Student: The target is a PRC-barrel domain-containing protein from Enterococcaceae.

Target sequence: MKKIDFLSFSNQLVELYSKNIDEYSDESFSLGYIIKDLDSFVLFMSISEVGTLDSIQIRSKKYISKIVKNTEYTKMYDFFVTYTKKNEIFDGFSLKSSINLEEIETIENILSSSLMLKRTVSIITSEDGSILTGKIVLLDANNIVISLLNYESISIDNKESINLNSIICIDIVSVENFLYDKYIEAKSIE

Starting minibinder: KTRAELYAEFLKNITPERKEKRAEFARAIAKIAGGGEAHAEGVYEILMYRVFMQRARKVRKAEQ

Modelled complex:
């Protein structure tokens, strides 16, 4: 990717396109806002198909193919987001209350806080396009070790090491993972 | 075989008991989110695909 001024897209809804890693995937995009430039990553706020906050994520610049603005699609979703914000349903699961966006300056900041707060994150890796969901248990300069959520038992036990250079995207907080956390919490009280 | 073909085989071969367990999870998750049956059906489809992918990854890692 040639050097893109990612901050020139701040304050507006964009279509963010990922490089095609999997022969299954046609060209696809994520709808959202670029919040910060974190050097090798951007901080991105992902918007759902109904104009609500879906996730707050970091996306590797290496795997971004293009960014598009001012489409008919983004204009329609600008209206949806305005509506959901006015009616106080934009962030219905209060994802923004669990993360301080203004204090994030580096990927080390957000990854370290995620480890300390025991966040359930989802990591998309370029190795095979897999989504690895779980809790970060170890960080070093080149790797993340994640303790994986087992989707059959809804428990966490197996560990995997992921090289930072292979990361396409990390959902730091998301509606999906918030709900898994709530279910696990509720089940553990029974 | 393609990933789609493997997933179709997974869905065909999974037991009714395992399907119902995933459906129970999906309904519980949808209920927490304040959603109904359509939401639960969407969560179920996601969970089934995630189980499939997780199993496929385990097999691939074991062969390494």
């Amino acid at each position: 990717m040639k050097k893109i001024d990612f901050l020139s897209f701040s304050n507006q809804l964009v279509e963010l396109y990922s490089k095609n890693i999997d022969e299954y995937s046609d060209e696809s995009f994520s709808l959202g806002y670029i919040i910060k430039d974190l050097d090798s990553f951007v901080l991105f706020m992902s918007i759902s198909e109904v104009g609500t906050l879906d996730s707050i994520q970091i996306r590797s610049k290496k795997y971004i193919s293009k960014i598009v603005k001012n489409t008919e699609y983004t204009k329609m979703y600008d209206f949806f987001v305005t509506y959901t914000k006015k009616n106080e349903i934009f962030d219905g699961f209060s994802l923004k209350s669990s993360i301080n966006l203004e204090e994030i300056e580096t990927i080390e900041n957000i990854l370290s806080s995620s480890l300390m707060l025991k966040r359930t994150v989802s990591i998309i890796t370029s190795e095979d396009g897999s989504i690895l969901t779980g809790k970060i248990v170890l960080l070093d300069a080149n790797n993340i070790v994640i303790s994986l959520l087992n989707y059959e038992s809804i428990s966490i036990d197996n560990k995997e090491s992921i090289n930072l250079n292979s990361i396409i995207c990390i959902d730091i907080v998301s509606v999906e993972n918030f709900l898994y956390d709530k279910y696990i919490e509720a089940k553990s009280i029974e | 075989k393609t990933r789609a073909e493997l997933y179709a085989e997974f869905l065909k071969n999974i037991t009714p008991e395992r399907k119902e367990k995933r459906a129970e999870f999906a309904r519980a998750i949808a209920k927490i989110a304040g959603g109904g049956e359509a939401h639960a059906e969407g969560v179920y489809e996601i969970l089934m695909y995630r189980v499939f992918m997780q199993r496929a990854r385990k097999v691939r890692k074991a062969e390494q």

All structures and outcomes here are computed predictions, untested by experiment.

How does the binder mutation R50->Y fare?

Tutor: It ranks far lower than the start. R50, on helix 3, lies against target Y151 and forms a salt bridge with target E176. Tyrosine cannot supply that positive charge, a plausible cause, though the variant has no reliable placement to inspect.

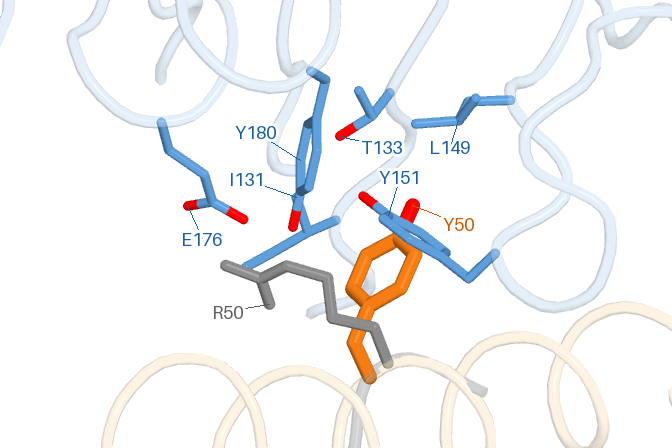
R50->Y laid onto the earlier pose, with the old side chain gray, the new one orange, and target residues, including Y151 and E176, blue. Only one of the repeated predictions is pictured each time, with dashes for its possible hydrogen bonds; the description keeps to bonds found in a majority of the models.

Student: What about Q54->S on the same helix?

Tutor: It ranks lower, so the start remains the incumbent. Q54 rests on target Y151 and hydrogen-bonds to the target backbone at L149 and Y151. Serine is probably too short to do both, but the variant's pose is uncertain.

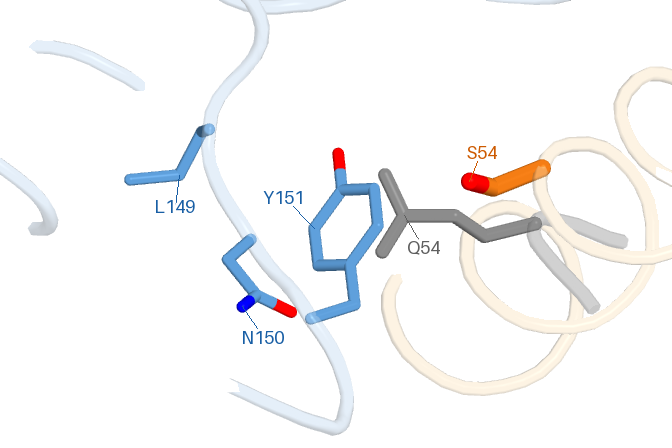
Q54->S beside target L149, N150 and Y151.

Student: And I29->Y, on helix 2?

Tutor: That is expected to hurt. I29 nestles against L179, Y180 and Y183 on a target helix. A bulky, rigid ring may fit this hydrophobic patch poorly, although no dependable pose shows how.

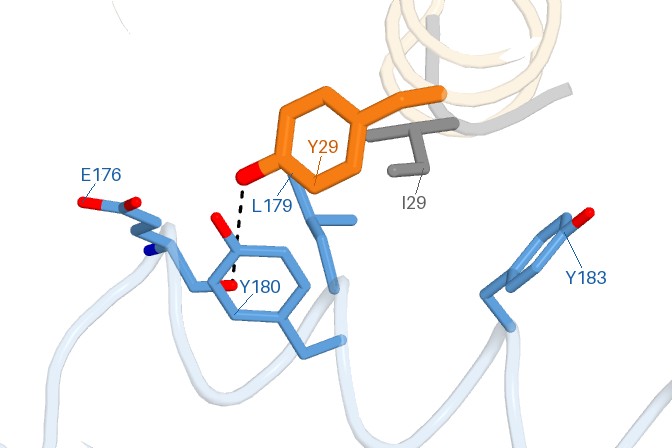
I29->Y with target L179, Y180 and Y183.

Student: What does F25->I do, one turn away?

Tutor: It ranks far higher and becomes the incumbent. Both side chains contact target I154 and Y183, so the partners alone don't explain the gain. Perhaps the smaller, branched isoleucine fits between them more comfortably.

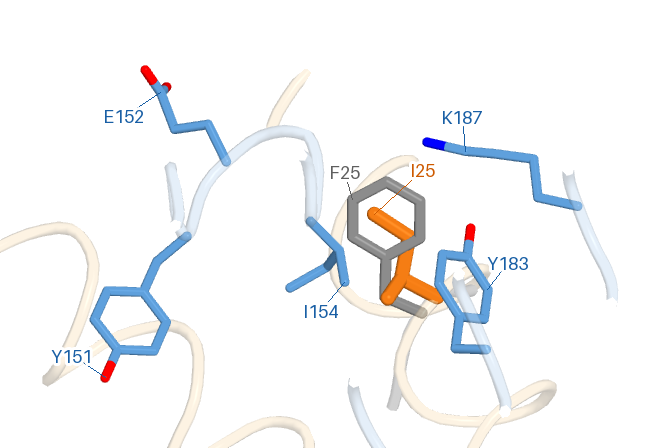
F25->I with target I154 and Y183.

Student: How does L47->M compare with that incumbent?

Tutor: It is expected to reduce affinity. On helix 3, leucine meets target Y180, whereas methionine turns to target I154. Binder I25 loses its own contact with I154, suggesting competition for that space. Added packing between binder R60 and target D128 apparently doesn't compensate.

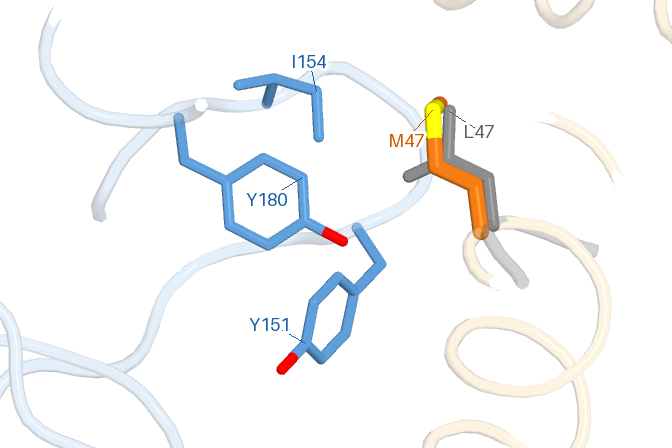
L47->M near target I154 and Y180.

Student: What happens with R60->D?

Tutor: The design ranks lower. In the incumbent, R60, late in helix 3, only grazes target loop residues D128 and S130. Aspartate keeps no lasting contact, although binder R57 gains a hydrogen bond to S130. Placing a negative charge near D128 may be the cost.

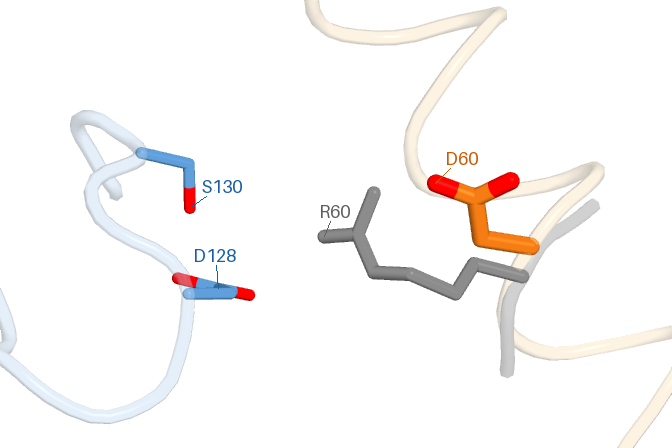
R60->D beside target D128 and S130.

Student: How does the round with V43->M + I46->L go?

Tutor: The pair is expected to enhance affinity, and both mutations are carried forward. On helix 3, V43 has no consistent partner, while methionine reaches target Y180. I46 merely brushes target E176 and Y180, while leucine settles against E176. Fuller coverage of this target helix probably helps, but neither mutation can be credited alone.

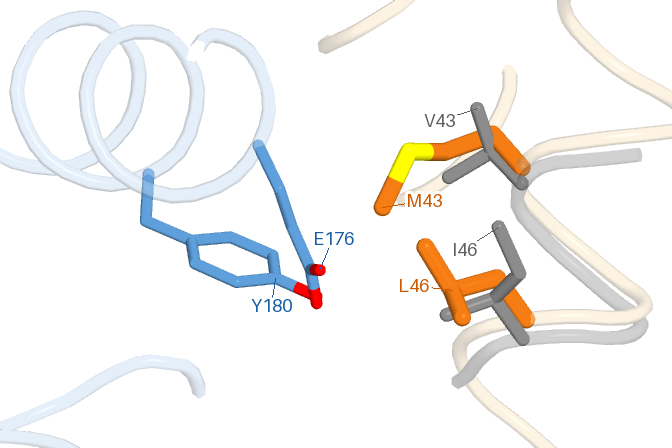
V43->M + I46->L with target E176 and Y180.

Student: What about R50->G on this background?

Tutor: It ranks far lower, with no trustworthy pose. Glycine has no side chain to lie on target Y151 or pair with target E176, and its flexibility may also loosen helix 3.

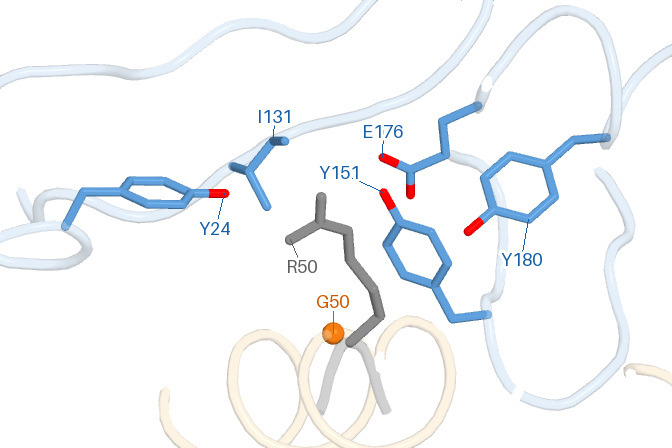
R50->G laid onto the earlier pose, near target Y151 and E176.

Student: And R50->M?

Tutor: It too ranks far lower and cannot be placed reliably. Methionine is long and flexible like arginine, so it could in principle cover target Y151, but it offers target E176 no charge. With aromatic, minimal and flexible replacements all faring badly, the salt bridge looks important.

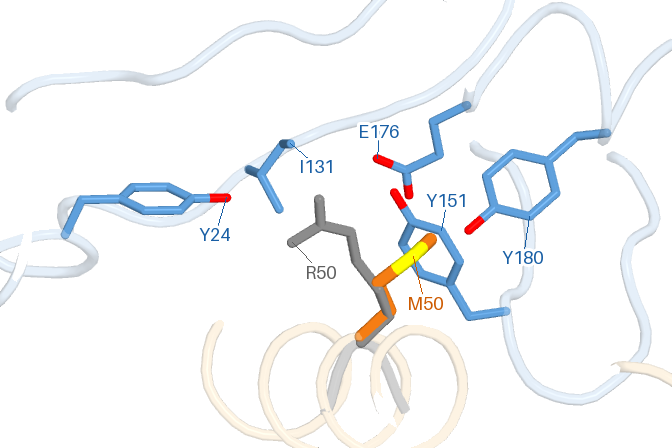
R50->M laid onto the earlier pose, near target Y151 and E176.

Student: How does I29->M fare?

Tutor: It ranks about level, so the incumbent keeps isoleucine. Methionine touches the same target residues, L179, Y180 and Y183. Binder I32 and M43 gain contact with L179, while M43 leaves Y180. Position 29 seems to accommodate a flexible hydrophobic chain better than tyrosine's ring.

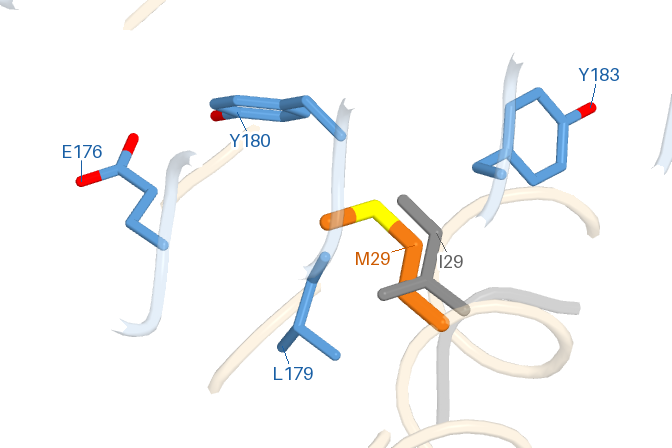
I29->M with target L179, Y180 and Y183.

Student: What does Q54->S do in the present incumbent?

Tutor: Again it is expected to hurt. Here serine is modelled just skimming target Y151, without glutamine's hydrogen bonds to the backbone of target L149 and Y151. That supports the idea that a polar group needs enough reach at this position.

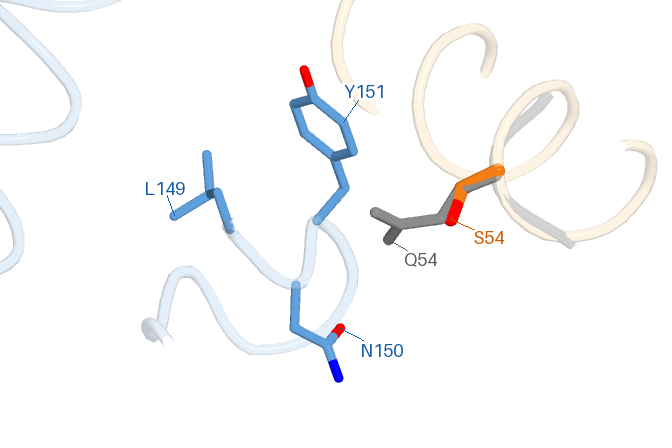
Q54->S beside target L149, N150 and Y151.

Student: What about I32->N, on helix 2?

Tutor: It ranks far lower. Isoleucine leans on target K182 and Y183. With asparagine the binder shifts, leaving that residue only faintly touching target E152. Binder I29 loses target L179, and binder A33 loses target F93 and L179. A polar amide here probably unsettles the surrounding hydrophobic packing.

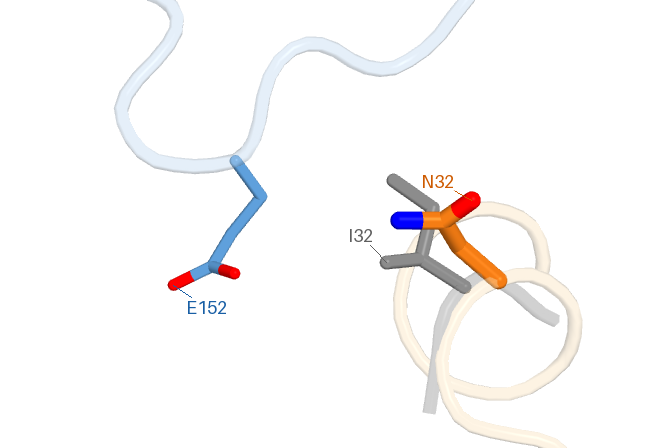
I32->N near target E152, with the old binder laid onto the new pose.

Student: And P16->D?

Tutor: It is expected to hurt greatly. P16, early in helix 2, has no stable contact with the target, and the variant's placement is unreliable, so contacts don't explain this. Proline may help set the binder's own shape.

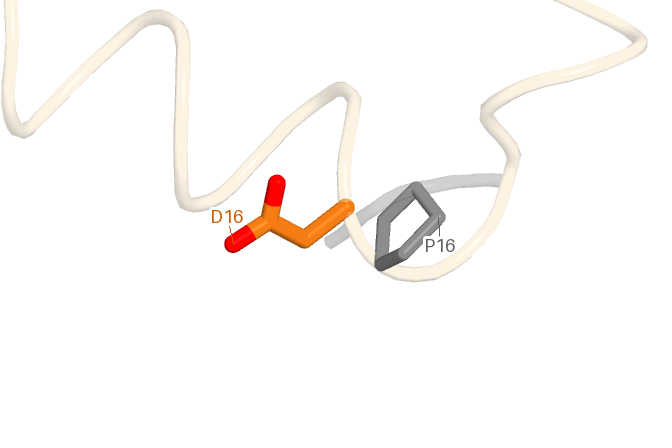
P16->D laid onto the earlier pose, with no target residue close enough to draw.

Student: How does the round with A33->M + L46->F turn out?

Tutor: The pair ranks lower. Position 33 still meets target F93 and L179, and position 46 still meets target E176. Binder I32 gains target L179, but binder M43 loses target Y180. The extra bulk may disturb neighbouring side chains, though either mutation could be responsible.

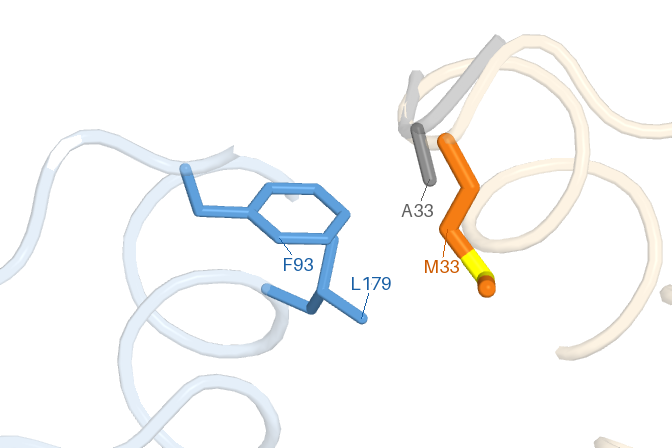
A33->M with target F93 and L179.

Student: What does R3->E do, on helix 1?

Tutor: The ranking is essentially unchanged, and the incumbent stays. Arginine forms a salt bridge with target D22, while glutamate finds no regular partner. That bridge seems to contribute little.

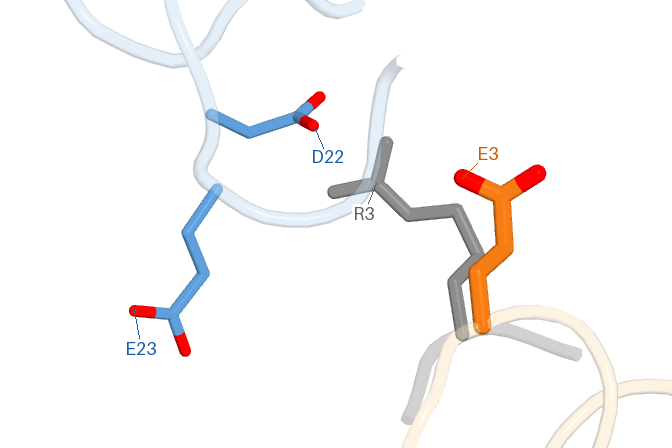
R3->E near target D22 and E23.

Student: And H39->Y, on helix 3?

Tutor: It is expected to help, and it joins the incumbent. Histidine hardly reaches target L179, whereas tyrosine sits against it. The larger ring plausibly covers more of that hydrophobic side chain.

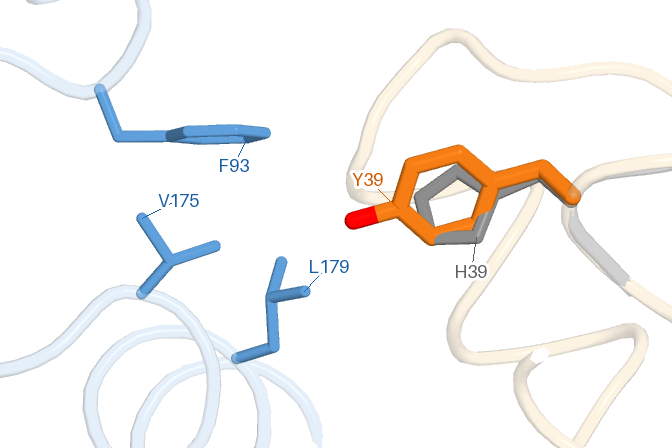
H39->Y with target F93, V175 and L179.

Student: Which design ranks highest overall?

Tutor: The one carrying F25->I + H39->Y + V43->M + I46->L. It ranks far higher than the start, and its interface is predicted with confidence.

Its sequence: KTRAELYAEFLKNITPERKEKRAEIARAIAKIAGGGEAYAEGMYELLMYRVFMQRARKVRKAEQ

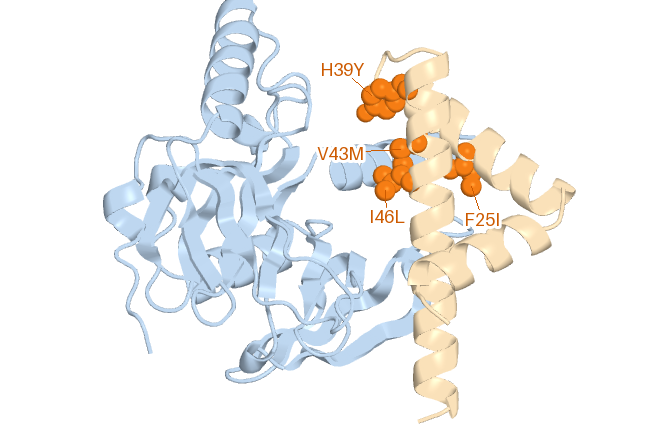
The final complex, with the target pale blue, the binder pale orange, and side chains that differ from the start as orange spheres.

Student: So what does this target want from a binder?

Tutor: The predictions favor closely fitted hydrophobic side chains over target L179, Y180 and Y183 and nearby I154 and F93. On binder helix 2, that means isoleucine at 25 and 32, and isoleucine or methionine at 29. On helix 3, it means tyrosine at 39, leucine at 47, and M43 with L46 as a pair.

They also favor long polar side chains beside that patch: binder R50 pairing with target E176, and binder Q54 reaching the target backbone at L149 and Y151. Binder R22, R55, R57 and R60 face the target's acidic E152, D128 and E160, though of these arginines only R60 is varied.

The predictions argue against removing the charge at binder position 50, shortening 54, or introducing aspartate at 16 or 60. Around the hydrophobic patch, they disfavor asparagine at 32, methionine at 47, aromatic rings at 25 or 29, and enlarging 33 and 46 together.